# Reshaping an antibody interface with the RecR Toprim domain

The target is the Toprim domain of recombination protein RecR from Cutibacterium acnes.

Target sequence: SMICVVEESKDVIAVERTRQFRGLYHVLGGAISPLDGKGPADLHIRELCQRLADETVTEVILATNPNLEGEATATYLSRLIAPMGVTVSRLASGLP

Starting antibody Fv, numbered sequentially along each chain: VH: EVTLKESGPALVKPTQTLTLTCTFSGFSNPTDIRIIGWIRQPPGKALEWLANIFWDDKKYYNPSLKNRLTISKDTSKNQVVLTMTNMDPVDTATYYCARIRSSRSLVWGQGTMVTVSS VL: DIQMTQSPSSLSASVGDRVTITCLASEDILDLLAWYQQKPGKAPKLLIYAGDKLESGVPSRFSGSGSGTDYTLTISSLQPEDFATYYCQQGVSYPYTFGGGTKVEIK

Predicted starting complex, target first:
């Protein structure tokens, strides 16, 4: 199965409207933001790791926002997920 | 059930290159073997991870062994090959291959002991 | 690199004893912690993954607990086949790193 990772609950609706993804969602509750004092510990990343420990998940789509914080978050998650052996991809950054 | 077996020389001289082969079997679909990794254990000491190779040919290496390791796969032979250059007596260890999922070693080979001495 | 400190390095115990082994990570490993059992001359065998999840076929007397940086393996009633060396391993970042091991010996 596949999990699409988004920053906020409202982003689920935006991804659904593209009709490019069918699967489960994981909502991080924000993005990594040094200026706002938000690090990985302030996001639902631990919960994501627990979901990925389940061998049924084979692919993760990173759909954080196409801005500095969203790309930093995607880079962090890509490095974190690499040891876990799932396919990681980035949702196309072109505007819908 | 997936099984793995390591093969390679038992004795290597210092400065030589070690080549180890992991052969895997007991699977329905080769693509279900998503990650193969290598781990070593010096006699009486702790385990040390060496490298992983993914089904899509992504490769990760222990940085402590800078540029000494190369991992590759031959899916037609159900094999993963590890090479380690410039062997030294401190590299004497049992070398294991393992099937990796979710950051853990699910299935281990029996291991092959490699001694590095003149 | 994330350092894994395992304690004690060895212990002596009797059949039926409750055994507790601890593993301390140098930083938060997000519960991505595995425990392995290794008998002399054999490859390690996975017991626990994701901190507290029991691998299929592993007896229920083995359990894992902890979060963040502090993790514990417990054997509730030690059996003769449990005398072995146990290792923890973090899987949150490369390189994977292992604890130094805990040898459980017969008293």
């Amino acid at each position: 199965s596949m999990i699409c990772v988004v920053e906020e609950s409202k982003d689920v609706i935006a991804v659904e409207r593209t009709r490019q993804f069918r699967g489960l969602y994981h909502v991080l509750g924000g993005a990594i933001s040094p200026l706002d004092g938000k690090g990985p510990a302030d996001l639902h990343i631990r919960e994501l790791c627990q979901r990925l420990a389940d061998e049924t998940v084979t692919e993760v789509i990173l759909a954080t926002n196409p801005n500095l914080e969203g790309e930093a978050t995607a880079t962090y998650l890509s490095r974190l997920i690499a040891p876990m052996g799932v396919t990681v991809s980035r949702l196309a950054s072109g505007l819908p | 059930e997936v099984t793995l077996k390591e093969s390679g020389p038992a004795l290597v001289k210092p400065t030589q290159t070690l080549t180890l082969t992991c052969t895997f079997s007991g699977f329905s679909n080769p693509t279900d073997i998503r990650i193969i990794g290598w781990i070593r254990q010096p006699p009486g000491k702790a385990l040390e991870w060496l490298a992983n190779i993914f089904w899509d040919d992504k490769k990760y290496y222990n940085p402590s062994l800078k540029n000494r390791l190369t991992i590759s796969k031959d899916t037609s032979k159900n094999q993963v090959v590890l090479t380690m250059t410039n062997m030294d007596p401190v590299d004497t260890a049992t070398y294991y291959c393992a099937r990796i999922r979710s950051s853990r070693s699910l299935v281990w080979g029996q291991g092959t002991m490699v001694t590095v001495s003149s | 690199d994330i350092q894994m400190t395992q304690s004690p390095s060895s212990l002596s115990a009797s059949v039926g004893d409750r055994v507790t082994i601890t593993c301390l990570a140098s930083e938060d490993i997000l519960d991505l912690l595995a425990w392995y059992q290794q008998k002399p001359g054999k490859a390690p065998k996975l017991l626990i993954y994701a901190g507290d999840k029991l691998e299929s076929g592993v007896p229920s007397r083995f359990s894992g607990s902890g979060s963040g940086t502090d993790y514990t393996l417990t054997i509730s009633s030690l059996q003769p086949e449990d005398f072995a060396t146990y290792y923890c391993q973090q899987g949150v970042s490369y390189p994977y790193t292992f604890g130094g091991g805990t040898k459980v010996e017969i008293k």

All structures and binding outcomes here are computed predictions, with no measured affinities behind them.

## The heavy-chain loops and target E55 and P83

The first variant combines heavy-chain R104Y + light-chain Y96V. R104 forms a salt bridge with target E55, and Y96 hydrogen-bonds to the backbone of target P83. The variant is predicted to bind more weakly and is set aside. It cannot be placed reliably on the target, so its contacts are unknown. Losing either polar interaction could be responsible.

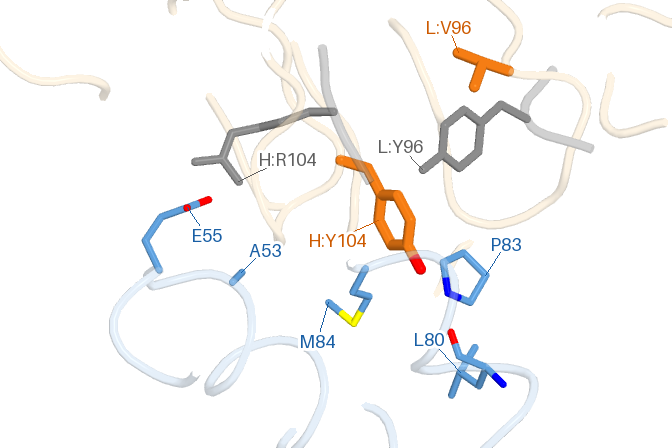
Heavy-chain R104Y + light-chain Y96V near target A53, E55, L80, P83 and M84, with old side chains gray, new ones orange and target residues blue. Each close-up shows one of several predicted models, with close polar atoms joined by dashes; the text counts only contacts that most of the models share.

Heavy-chain R104K alone replaces the same partner of target E55 with another positive residue. Predicted binding is slightly weaker, and the starting design stays. Lysine only grazes target A53 and makes no bridge, suggesting that arginine's reach or shape matters as well as its charge.

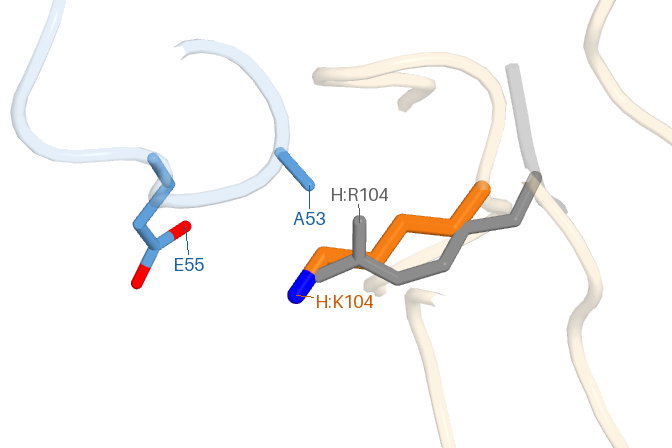
Heavy-chain R104K beside target A53 and E55.

Next comes heavy-chain F54L + K58A + S102R. F54 rests against target A82 and G85, while K58 has no steady contact. S102 touches target A53 and hydrogen-bonds to the backbone at L52 and M84. This variant is predicted to bind far more tightly and becomes the best design so far.

R102 bonds to the target backbone at L52, V57 and M84 and lies against L52, M84 and V86. Heavy-chain L54 and Y60 both meet target P83. Arginine offers several donors for backbone carbonyls, and leucine suits proline's nonpolar ring, but the gain cannot be assigned to any one substitution.

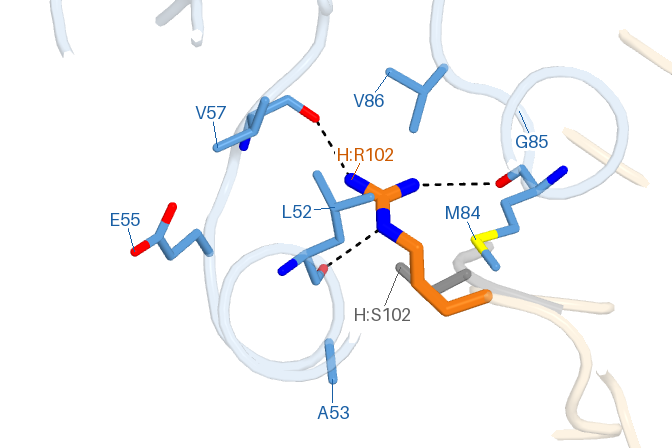
Heavy-chain S102R among target L52, A53, V57, M84 and V86.

Heavy-chain T31L alters a CDR-H1 residue with no lasting target contact. Predicted binding is essentially unchanged, and threonine stays. Leucine finds no partner either, which probably explains the indifference.

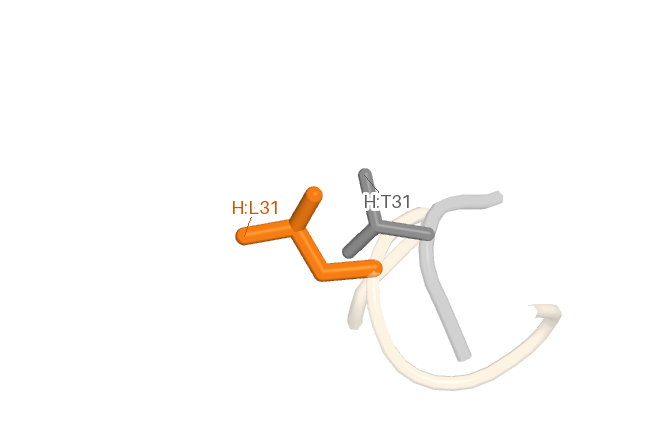
Heavy-chain T31L, with no target residue close enough to draw.

Heavy-chain R34T + I35R + light-chain Y96V changes three residues facing one stretch of the target. R34 bonds to the backbone of target G85, I35 sits against target M84 and G85, and Y96 now only brushes target P83. Predicted binding is far weaker, so the variant is dropped. No reliable bound arrangement emerges. Putting a charge in place of the nonpolar I35 may be costly, though the other substitutions could contribute.

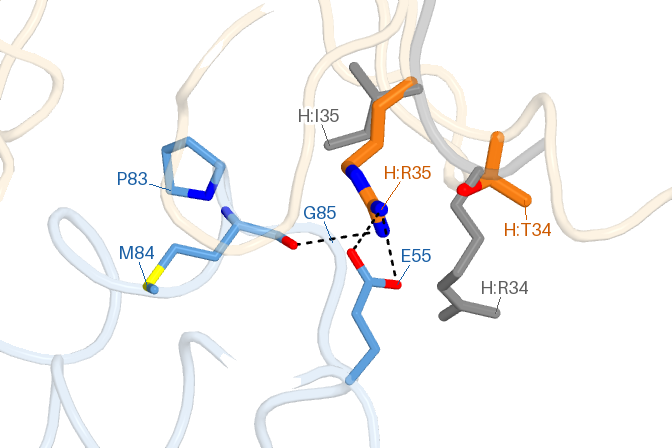
Heavy-chain R34T + I35R near target E55, P83, M84 and G85.

In heavy-chain W55Y + S103V, the original tryptophan lies against target G85 and the serine skims target M84. The pair is predicted to bind more weakly and is not kept. Y55 adds a hydrogen bond to target T87, and V103 meets target C49 and A53. Meanwhile, light-chain L32 loses target M84 and light-chain K53 loses target A53, so the new contacts may come at their neighbors' expense.

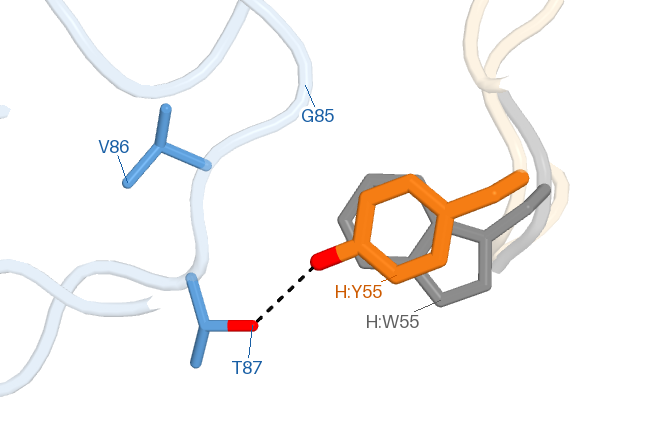
Heavy-chain W55Y beside target G85, V86 and T87.

## The light chain and the helix carrying target R46 and Q50

Light-chain D31Y replaces an aspartate that lies against target R46 and forms a salt bridge with it. Predicted binding stays about the same, and D31 is retained. Tyrosine still rests on R46, and light-chain V92 picks up target L80, which may offset the lost charge pair.

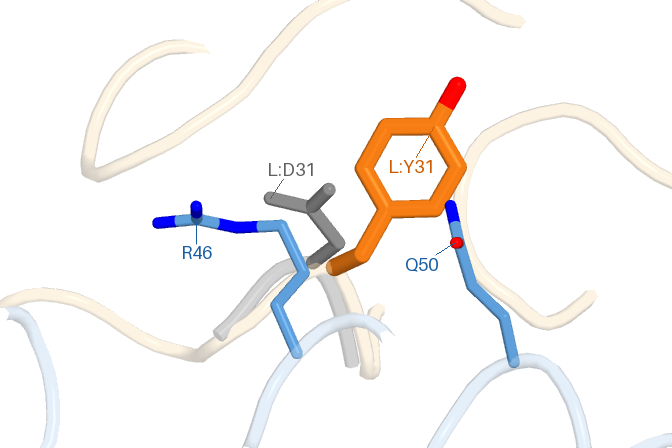
Light-chain D31Y near target R46 and Q50.

Light-chain K53T shortens a side chain that hydrogen-bonds to target Q50 and touches target A53. The variant is predicted to bind about equally well and is not adopted. Threonine makes no steady contact. Either lysine contributes little, or gains elsewhere compensate, such as a bridge from heavy-chain R99 to target E55.

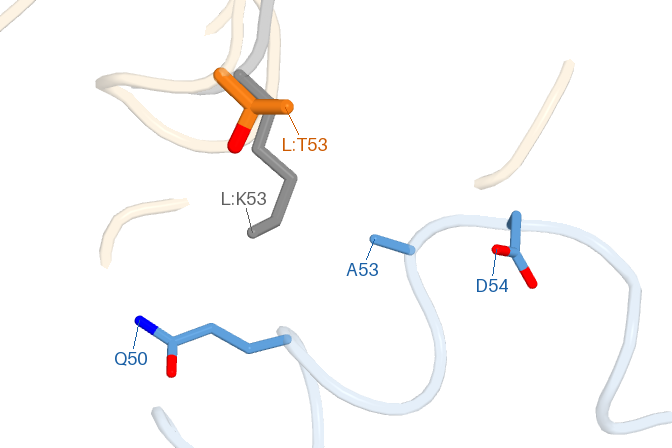
Light-chain K53T near target Q50, A53 and D54.

Light-chain D31V + K53H + Y94W changes those partners of target R46 and Q50 together with a tyrosine resting on target P83. Predicted binding is weaker, and none is carried forward. V31 touches target R46 and Q50 but cannot form a salt bridge, while H53 and W94 have no stable partners. Several small losses may be adding up.

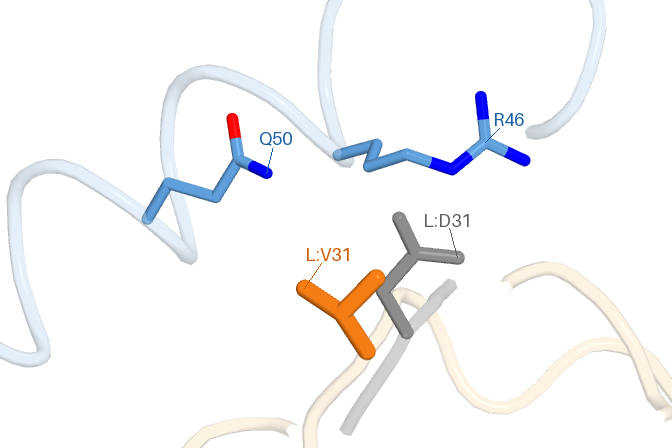
Light-chain D31V beside target R46 and Q50.

Another combination is light-chain L30Y + D31N + Y94M. L30 lightly brushes target I45, R46, C49, Y76 and L80, while D31 pairs with target R46 and Y94 meets target P83. There is little change in predicted binding, so the best design so far stands.

Y30 nestles against target P40, I45, R46 and Y76, hydrogen-bonding to the last. N31 bonds to target R46, and M94 keeps the proline contact. However, light-chain positions 28 and 31 both lose their salt bridges to R46, perhaps cancelling the added packing.

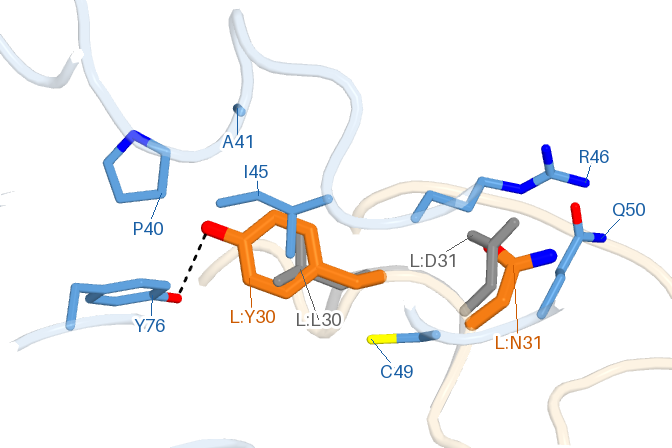
Light-chain L30Y + D31N among target P40, I45, R46, C49 and Y76.

Light-chain K53R exchanges the lysine at target Q50 and A53 for arginine. It is predicted to bind slightly more tightly and is carried forward. R53 bonds to both the side chain and backbone of target Q50 and forms a salt bridge with target D54. Its broad, charged tip probably serves more partners than lysine's single amine can.

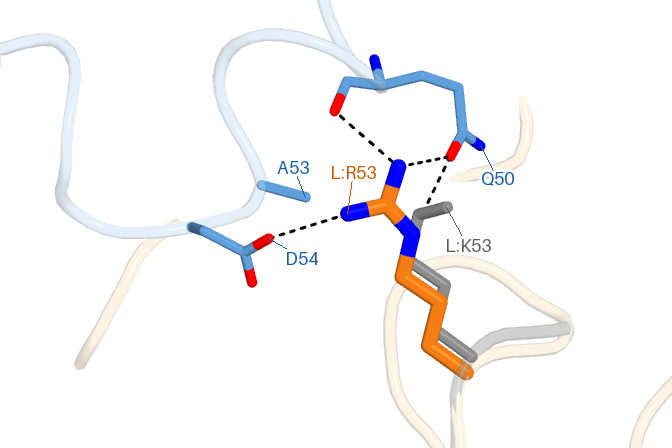
Light-chain K53R near target Q50, A53 and D54.

## CDR-H3, the light chain and the loop at target D54 and E55

Heavy-chain R99K + R101N + light-chain R53V alters three arginines. R99 and R101 both bridge to target E55, and R53 engages target Q50 and D54. Predicted binding is weaker, so the arginines stay. K99 preserves its bridge, but N101 hardly reaches E55 and V53 has no steady contact. Removing two positive charges opposite this acidic loop is a likely cause.

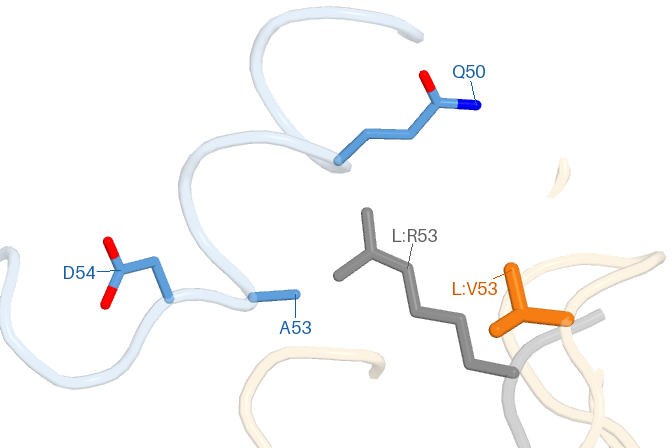
Light-chain R53V near target Q50, A53 and D54.

Heavy-chain R102G removes the side chain from a residue that bonds to the target backbone at L52, D54, V57 and M84 and also touches target A53 and V86. Predicted binding is about the same, and R102 remains. Glycine only grazes target P83 and M84, but heavy-chain R101 and R104 gain interactions with target E55 and may compensate. R102 therefore looks dispensable here despite its many contacts, a caution against crediting it with the earlier large gain.

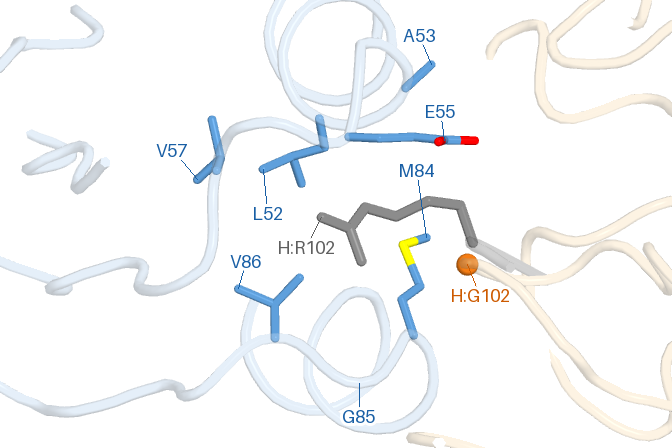
Heavy-chain R102G among target L52, A53, E55, V57, M84 and V86.

Light-chain L32I + Y49K changes a leucine lying against target C49 and M84 and a framework tyrosine hydrogen-bonded to target D54. This variant is predicted to bind far more weakly and is discarded. I32 keeps only C49, K49 finds no steady partner, and heavy-chain R101 loses its bridge to target E55. Altered branching or the missing aromatic ring may disturb the fit, and a positive charge near an acid evidently need not pair with it.

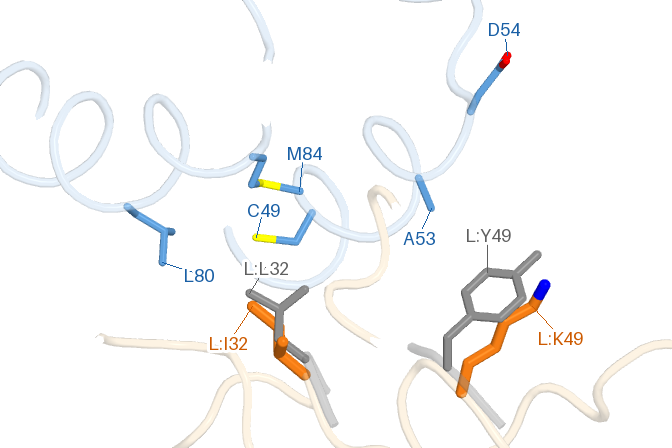
Light-chain L32I + Y49K near target C49, A53, D54, L80 and M84.

In heavy-chain R101L + S103K + light-chain Y96V, the original R101 bridges to target E55, while S103 and Y96 skim target M84 and P83, respectively. Predicted binding is far weaker, and the variant is rejected. The antibody shifts on the target, leaving L101 and K103 with glancing contacts and V96 with no steady one. The lost bridge is a plausible cause. Y96V is also suspect, since every variant carrying it fares worse, but it is never tested alone.

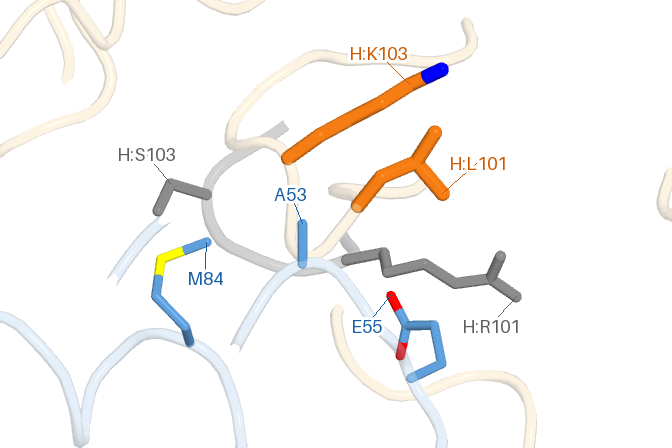
Heavy-chain R101L + S103K near target A53, E55 and M84.

## CDR-L2 and CDR-L3

Light-chain D52N + Y94L changes two residues that lack steady target contacts in the best design so far. Predicted binding is slightly stronger, and both substitutions are kept. L94 settles against target P83, and light-chain L30 gains contact with target R46, while N52 remains unengaged. Leucine's fit on proline may help, as may removing a negative charge near the target's acidic loop.

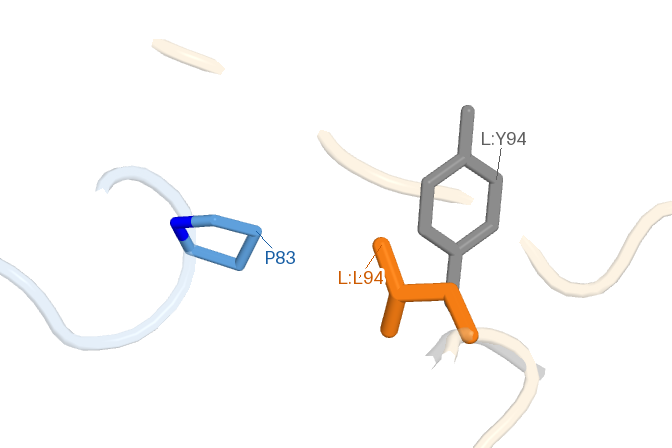
Light-chain Y94L beside target P83.

## The whole interface

The best design overall carries heavy-chain F54L + K58A + S102R and light-chain D52N + K53R + Y94L. It is predicted to bind far more tightly than the start, with a confidently modelled interface.

Final sequence: VH: EVTLKESGPALVKPTQTLTLTCTFSGFSNPTDIRIIGWIRQPPGKALEWLANILWDDAKYYNPSLKNRLTISKDTSKNQVVLTMTNMDPVDTATYYCARIRRSRSLVWGQGTMVTVSS VL: DIQMTQSPSSLSASVGDRVTITCLASEDILDLLAWYQQKPGKAPKLLIYAGNRLESGVPSRFSGSGSGTDYTLTISSLQPEDFATYYCQQGVSLPYTFGGGTKVEIK

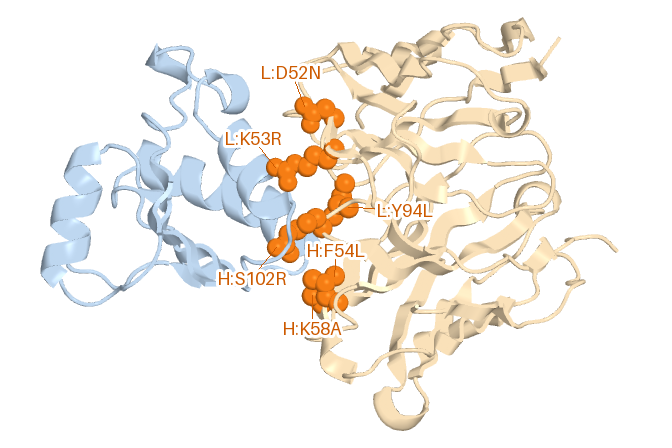
The final complex, with the target pale blue, the antibody pale orange and side chains that differ from the start as orange spheres.

Around target P83, M84 and G85, the predictions favor nonpolar and aromatic side chains, supplied by heavy-chain I35, L54, W55 and Y60 and light-chain L94. Light-chain L32 and V92 extend this surface to target C49 and L80.

Near target Q50, D54 and E55, they favor well-placed arginines. Heavy-chain R101 pairs with E55, and arginine is slightly preferred to lysine at light-chain 53 and, in the starting design, heavy-chain 104. Heavy-chain R102 bonds extensively to the target backbone, yet glycine does about as well. Target R46 pairs with light-chain D28 and D31, although aromatic packing can apparently stand in for charge there.

The predictions disfavor combinations that strip positive partners from target E55, put a charge at heavy-chain 35, shrink light-chain Y96, or change light-chain L32 and Y49 together. These warnings rest on grouped substitutions, so the cost of each alone remains uncertain.